# Fitting a nanobody to a helical patch on an AgmX/PglI domain

How can one binder satisfy a surface that is both oily and charged? The site on this AgmX/PglI C-terminal domain-containing protein from Archangium is helical, with nonpolar side chains lying among several carboxylates and an arginine. Covering nonpolar atoms is generally favorable, but a charge stripped of water needs a new partner.

Target sequence: VPPAAEPPSSIEEGEEPMPELPPGTWDPEEVRVALRAVQPLVRECLVDAALRHPGAQTVRLRFTLEARGERGGFQRPEVVESTLQDPFVLACLLDAFADTQFSAPPGKAPLTLTHPFHFRPRKDGGP

Starting nanobody (VHH): EVQLVESGGGLVQPGGSLRLSCAASGFTVSDYFVAWFRQAPGKEREGVSGINIGKGRTYYADSVKGRFTISSDNAKNTVYLQMNSLRPEDTAVYYCARPRLPNSRRRGYGYFAYWGKGTLVTVSS

Backbone model:
């Protein structure tokens, strides 16, 4: 019996292109590893947001990627722009970043990025 | 039995200050996210400030940043909201609340399972 399919998310998330990175720092795949590591926790927060806030929303976060040994983390996350007026959903996002570790190569200089999260509630309907 | 009891509300002039207290029983405040909400007449209840005591993290609605400070006294099992530079739009019933589970990151409104009865703050000339 094949494993059960993952249930569909209750939100639709927009795509954002990778920002241009400074030369000689983290490469794009290393940044993608970090963002993938935090994405499940971010999704939990955005599902909570969608329960109370209809329509398309954007939250833009600034954070610094830092490596220690072979582990990376997100330092000093902050909200720089938000269409949400819900401080506790924003608190959830900040904690998701602060609590997440990922695999990172040693010796990387800190890299500060601003990254948007675009989402809206998924409409459930059949044909 | 989990209980949250708010106190410290009252009538104050614009520009004034009040300190609200949320006395907790039946649980240890340092194990939970504890939040203040407020509800003005005819409006939806909105988040004001929250504290994760165990991780030392505090959060504020944009409308209150720089004016309100959330804190705790773990020995008294109590969370405080210091409100400075009060404005008429801060007039509301203020509620203390916590989520059902300890140490959860989920903080959507429906996740708060325990609420106090509220304390009225009126800011009026």
């Amino acid at each position: 019996v094949p494993p059960a399919a993952e249930p569909p998310s209750s939100i639709e998330e927009g795509e954002e292109p990778m920002p241009e990175l400074p030369p000689g720092t983290w490469d794009p795949e290393e940044v993608r590893v970090a963002l993938r590591a935090v994405q499940p926790l971010v999704r939990e927060c955005l599902v909570d947001a969608a329960l109370r806030h209809p329509g398309a929303q954007t939250v833009r976060l600034r954070f610094t990627l830092e490596a220690r040994g072979e582990r990376g983390g997100f330092q000093r996350p902050e909200v720089v722009e938000s269409t949400l007026q819900d401080p506790f959903v924003l608190a959830c996002l900040l904690d998701a970043f602060a609590d997440t570790q990922f695999s990172a190569p040693p010796g990387k200089a800190p890299l500060t990025l601003t990254h948007p999260f675009h989402f809206r509630p998924r409409k459930d309907g059949g044909p | 039995e989990v209980q949250l009891v708010e106190s410290g509300g009252g009538l104050v002039q614009p520009g004034g200050s009040l300190r609200l207290s949320c006395a907790a029983s039946g649980f240890t405040v340092s194990d939970y996210f504890v939040a203040w909400f407020r509800q003005a007449p005819g409006k939806e209840r909105e988040g004001v400030s929250g504290i994760n005591i165990g991780k030392g993290r505090t959060y504020y609605a944009d409308s209150v940043k720089g004016r309100f400070t959330i804190s705790s006294d773990n020995a008294k099992n109590t969370v405080y909201l210091q409100m400075n530079s009060l404005r008429p739009e801060d007039t509301a019933v203020y509620y203390c609340a916590r989520p059902r589970l300890p140490n959860s990151r989920r903080r959507g409104y429906g996740y708060f399972a325990y609420w106090g009865k509220g304390t009225l703050v009126t800011v009026s000339s």

All structures and binding effects here are computational predictions, not measurements. Residues are numbered sequentially along each chain, not by an antibody scheme. Each mutant is made from, and compared with, the best design so far, called the incumbent.

## 1. F33W

With F33W, computed binding goes down sharply. The binder's Phe33, in CDR1, rests against target Phe88. Tryptophan instead meets target Ala91 and hydrogen-bonds to Asp95, while the pose shifts and the binder's salt bridges from Glu44 to Arg52 and from Arg57 to Asp99 break. The larger ring probably cannot fit the original arrangement.

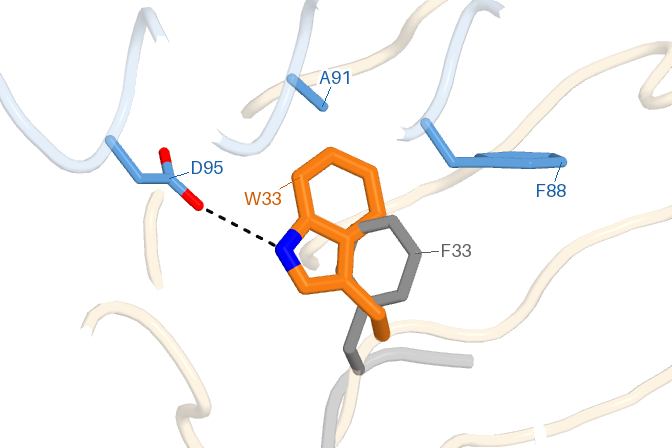
F33W near target Phe88, Ala91 and Asp95, with the old side chain gray, the new one orange and target residues blue. Throughout, dashed lines are the polar contacts of just the one model drawn; the discussion ignores those that don't recur across predictions.

## 2. G110D

Predicted affinity increases with G110D. The CDR3 glycine has no steady target contact, whereas aspartate just grazes target Arg52. The binder also gains contacts with target Ala91 and Cys92, but loses backbone hydrogen bonds to Arg52 and Asp48. A negative charge near the arginine plausibly helps, though the contact is light. This mutant becomes the incumbent.

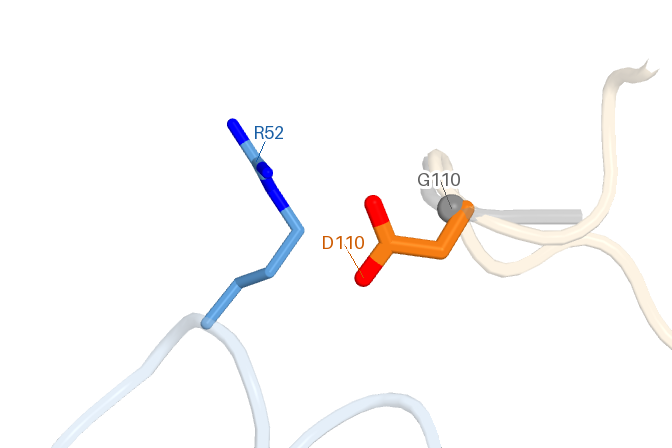
G110D beside target Arg52.

## 3. R105I

R105I is expected to hurt badly. Arg105 in CDR3 does two jobs, lying along target Leu41, Asp95 and Ala96 while forming a salt bridge with Asp99. Isoleucine touches Ala91 and Cys92 instead, and the binder's neighboring Arg106 loses target Glu44 and Asp48. A short, branched hydrocarbon apparently cannot replace arginine's reach and charge.

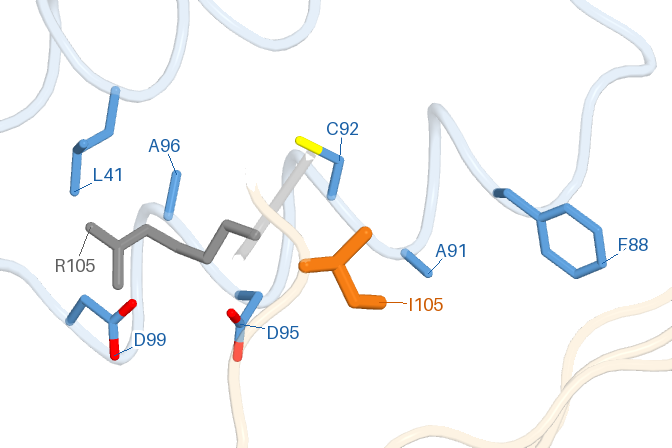
R105I among target Leu41, Ala91, Cys92, Asp95, Ala96 and Asp99.

## 4. K55R/R106N

The double mutant K55R/R106N is far inferior by the score. In CDR2, Arg55 keeps the lysine's salt bridge to target Asp99 and adds contact with Asp95, but the binder's Arg57 loses its own bridge to Asp99. In CDR3, Asn106 gives up the arginine's hold on target Glu44 and Asp48, only brushing the region from Phe88 to Asp95. Lost charge pairing is a likely cause, but this mutant cannot divide the blame between the swaps.

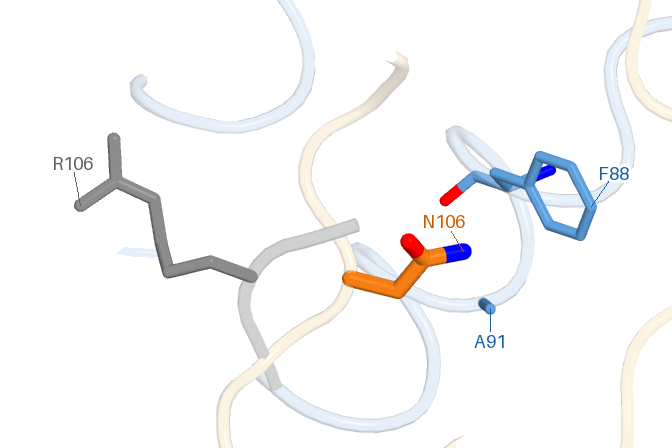
R106N near target Phe88 and Ala91, with the old binder overlaid on the new pose.

## 5. G108Y

Computed binding goes down steeply with G108Y. Gly108 in CDR3 only skims target Asp48. Tyrosine presses against it, but the pose moves and the binder's Arg105 comes away from target Leu41, Asp95 and Ala96. The loop may need glycine's small size or backbone freedom here.

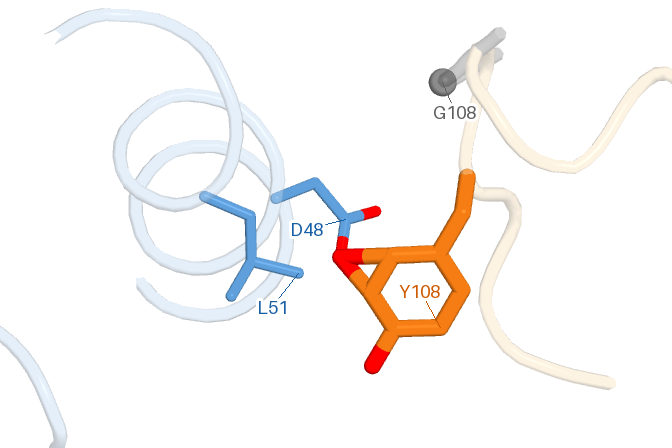
G108Y beside target Asp48 and Leu51.

## 6. Y59F

Y59F brings a large decrease in predicted affinity. Tyr59 in CDR2 lays its ring against target Ala91 and Leu94 and hydrogen-bonds to Asp95. Phenylalanine retains only Ala91, and the binder's Arg106 also lets go of target Glu44 and Asp48. Since the swap removes just a hydroxyl, that group probably helps set the binder's position.

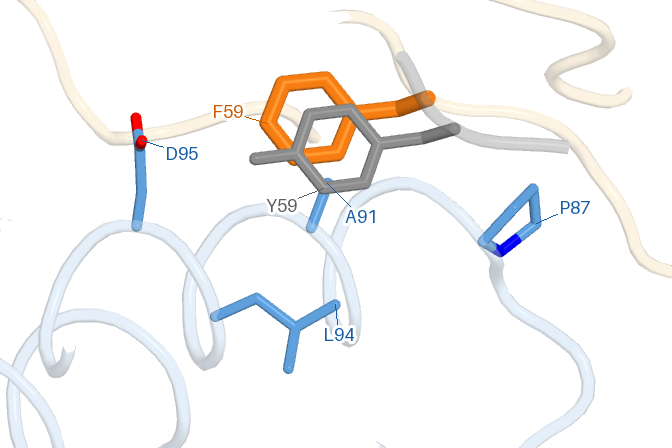
Y59F with target Pro87, Ala91, Leu94 and Asp95.

## 7. G54A/Y111N

Together, G54A/Y111N are expected to help. Neither glycine nor alanine at CDR2 position 54 makes steady target contact. In CDR3, Tyr111 leans on target Asp48, while Asn111 hydrogen-bonds to it, a natural pairing of amide and carboxylate. The binder's Arg105 gains target Cys92 as Phe33 loses Ala91. The new bond may contribute, but so might a stiffer CDR2. Both swaps enter the incumbent.

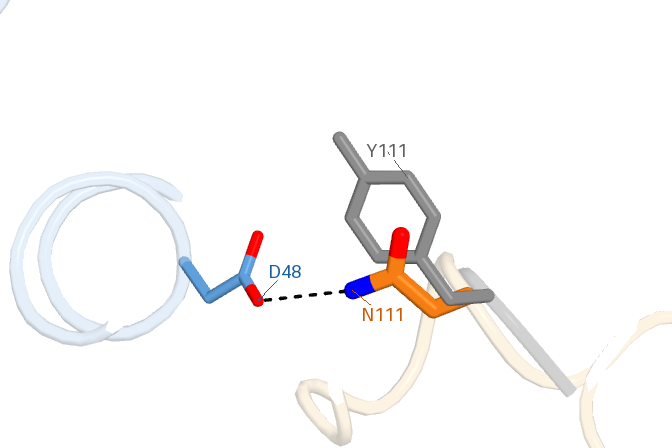
Y111N beside target Asp48.

## 8. R57P

R57P sends computed binding down a long way. Arg57 in CDR2 forms salt bridges with both Asp95 and Asp99 of the target, whereas proline has no lasting contact. The incumbent's bridge from Asp110 to target Arg52 also disappears. Proline removes the charge and constrains the backbone, and either could matter.

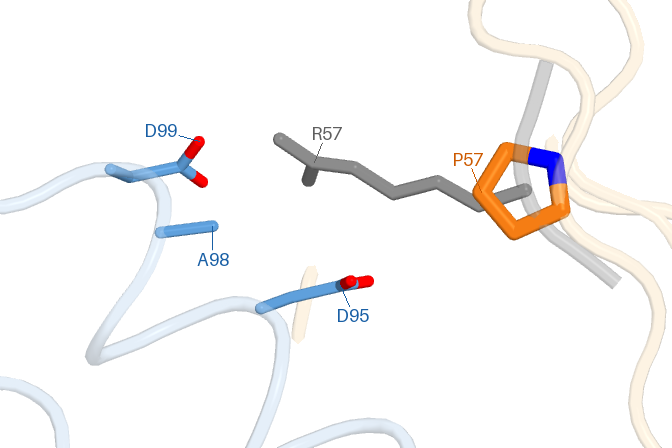
R57P near target Asp95, Ala98 and Asp99.

## 9. R106P

The R106P mutant is inferior by the score. Arg106 lies against target Glu44 and bridges to Asp48, but proline sits by Ala91, Cys92 and Asp95. The loop's contacts rearrange: the binder's Arg107 leaves target Phe88 and Asp95 to pair with Asp48, and Arg105 gains bonds to Asp95. This exchange of partners seems to compensate only partly.

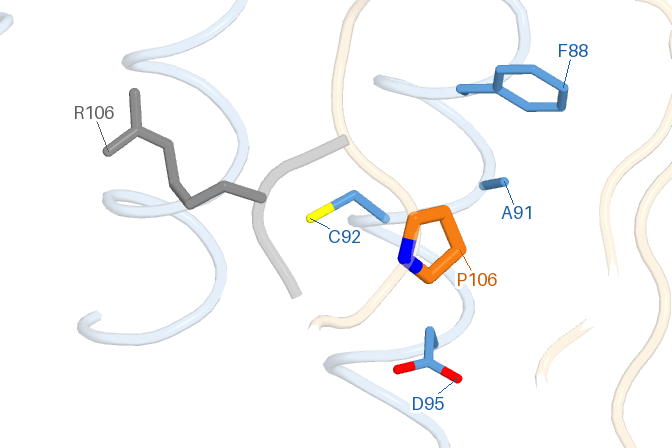
R106P near target Phe88, Ala91, Cys92 and Asp95, with the old binder superposed on the new pose.

## 10. R57F/R105Q

Predicted affinity decreases greatly with R57F/R105Q. In the incumbent, both arginines contact target Asp95 and form salt bridges with Asp99, and both replacements are neutral. The mutant cannot be placed reliably on the target, so its contacts are unknown. The damage is consistent with the earlier single swaps at these positions.

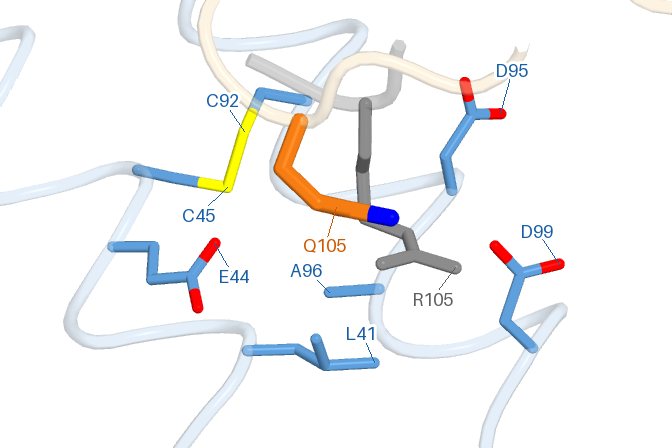
R105Q with target Leu41, Glu44, Cys92, Asp95, Ala96 and Asp99.

## 11. R106Y

R106Y is expected to hurt. Tyrosine makes only glancing contact with target Glu44 and forfeits the arginine's salt bridge to Asp48. The binder also loses Asn111's hydrogen bond to Asp48 and Arg105's contacts with Asp95 and Ala96. A neutral ring seems a poor match for this acidic spot.

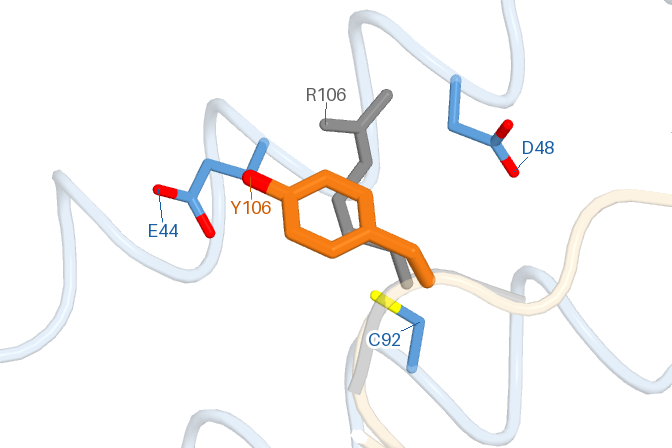
R106Y near target Glu44, Asp48 and Cys92.

## 12. R106N

With R106N alone, computed binding goes down heavily. Asparagine still touches target Asp48, but the salt bridge and the Glu44 contact are gone. This swap is thus damaging even without K55R. Every replacement tried here removes the positive charge, suggesting that it matters, though the contacts do not explain why asparagine costs more than proline or tyrosine.

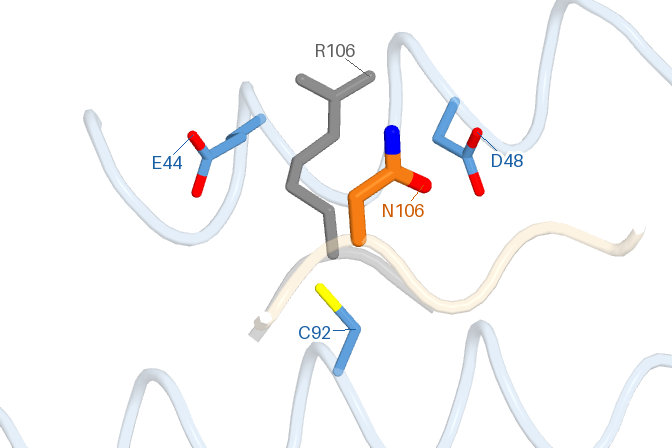
R106N near target Glu44, Asp48 and Cys92.

## 13. F112L

By the score, F112L is markedly inferior. Phe112 in CDR3 is one of several binder residues enclosing target Phe88. Leucine makes no steady target contact, and the binder's Arg105 slips off target Cys92, Asp95 and Ala96. The smaller side chain probably leaves a gap where the ring supported the interface.

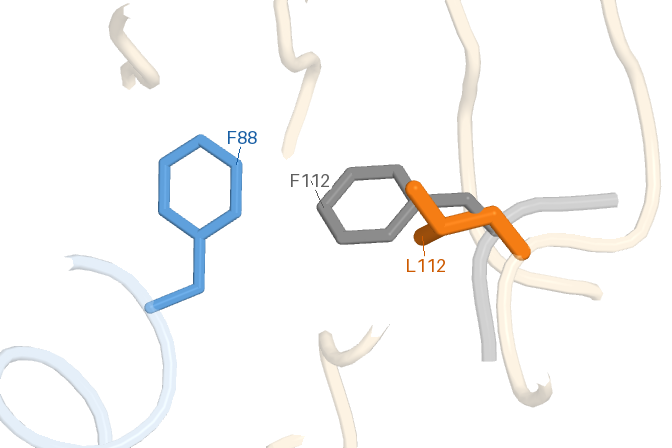
F112L beside target Phe88.

## 14. R107Y

Predicted affinity increases with R107Y. Arg107 in CDR3 touches target Phe88 and forms a salt bridge with Asp95. Tyrosine covers Phe88, Ala91 and Cys92 while hydrogen-bonding to Asp95. The binder's Asn52 and Tyr59 also gain interactions with Asp95, although Arg105 loses Cys92. A ring tipped with a hydroxyl seems to suit this boundary between nonpolar and acidic surface. The swap is carried forward.

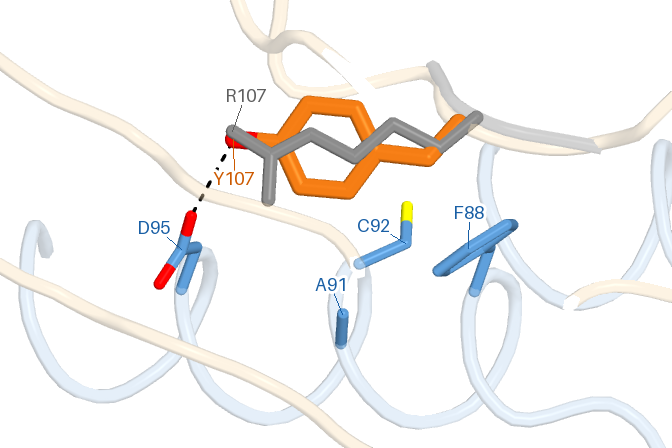
R107Y against target Phe88, Ala91, Cys92 and Asp95.

## 15. F112W

F112W is expected to hurt considerably. Tryptophan keeps the contact with target Phe88, and the binder's Gly108 and Tyr109 gain backbone hydrogen bonds to target Arg52 and Asp48. However, Arg106 loses its bridge to Asp48, Asn52 its bond to Asp95, and Tyr59 its packing against Asp95. With leucine also failing, this position appears to need phenylalanine's particular size and shape.

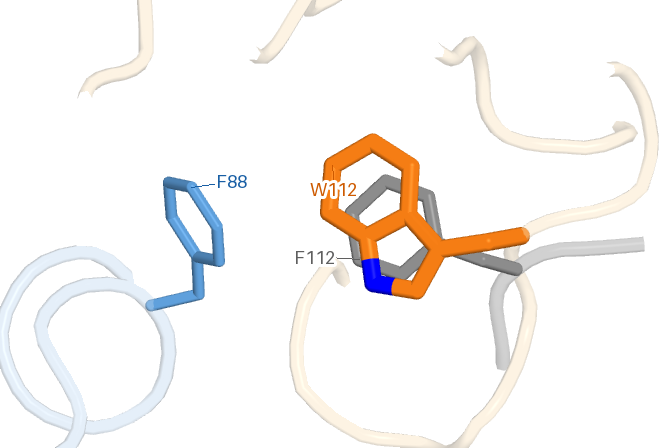
F112W beside target Phe88.

## 16. N111R

N111R leaves computed binding essentially unchanged. Asparagine's hydrogen bond to target Asp48 becomes a salt bridge, while the binder's Asn52 loses its bond to target Asp95. These changes may offset each other, or a second cation may add little where the binder's Arg106 already pairs with Asp48. The incumbent stays.

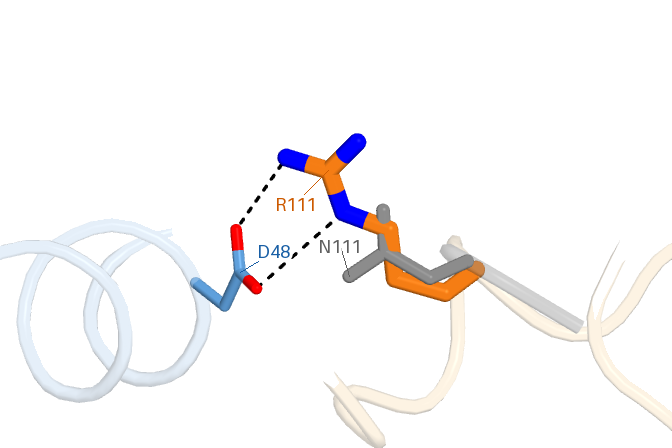
N111R beside target Asp48.

## The resulting design

The best design is mutant 14, carrying G54A/R107Y/G110D/Y111N. It is far superior to the start by the score, and its interface is predicted with confidence.

Final sequence: EVQLVESGGGLVQPGGSLRLSCAASGFTVSDYFVAWFRQAPGKEREGVSGINIAKGRTYYADSVKGRFTISSDNAKNTVYLQMNSLRPEDTAVYYCARPRLPNSRRYGYDNFAYWGKGTLVTVSS

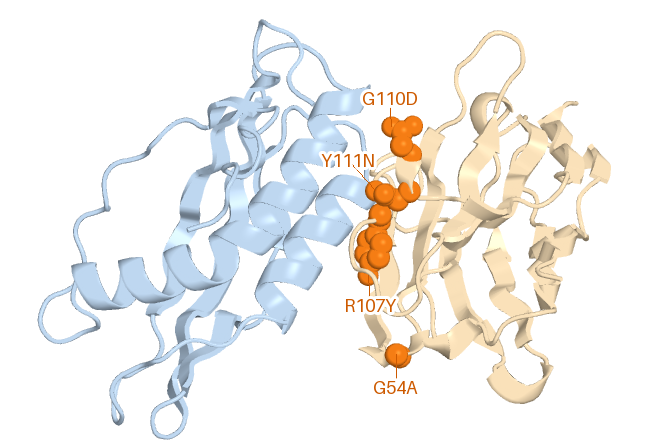
The final complex, with the target pale blue, the binder pale orange and side chains that differ from the start as orange spheres.

## What this target asks of a binder

The predictions favor a close-fitting enclosure for target Phe88, built from the binder's Phe33, Ala35, Phe37, Tyr107 and Phe112. Where nonpolar surface meets target Asp95, they favor tyrosines at binder positions 59 and 107, each supplying a ring and a hydrogen bond.

Around this core, they favor complementary charges: binder Lys55, Arg57 and Arg105 facing target Asp99, Arg57 also reaching Asp95, Arg106 facing Asp48, and Asp110 facing Arg52. At binder position 111, asparagine and arginine serve Asp48 about equally well.

They disfavor neutral replacements at binder positions 57, 105 and 106, removing the Tyr59 hydroxyl, enlarging Phe33 or Gly108, and resizing Phe112 in either direction. A new local contact often comes at the expense of others, so each swap has to be judged across the whole interface.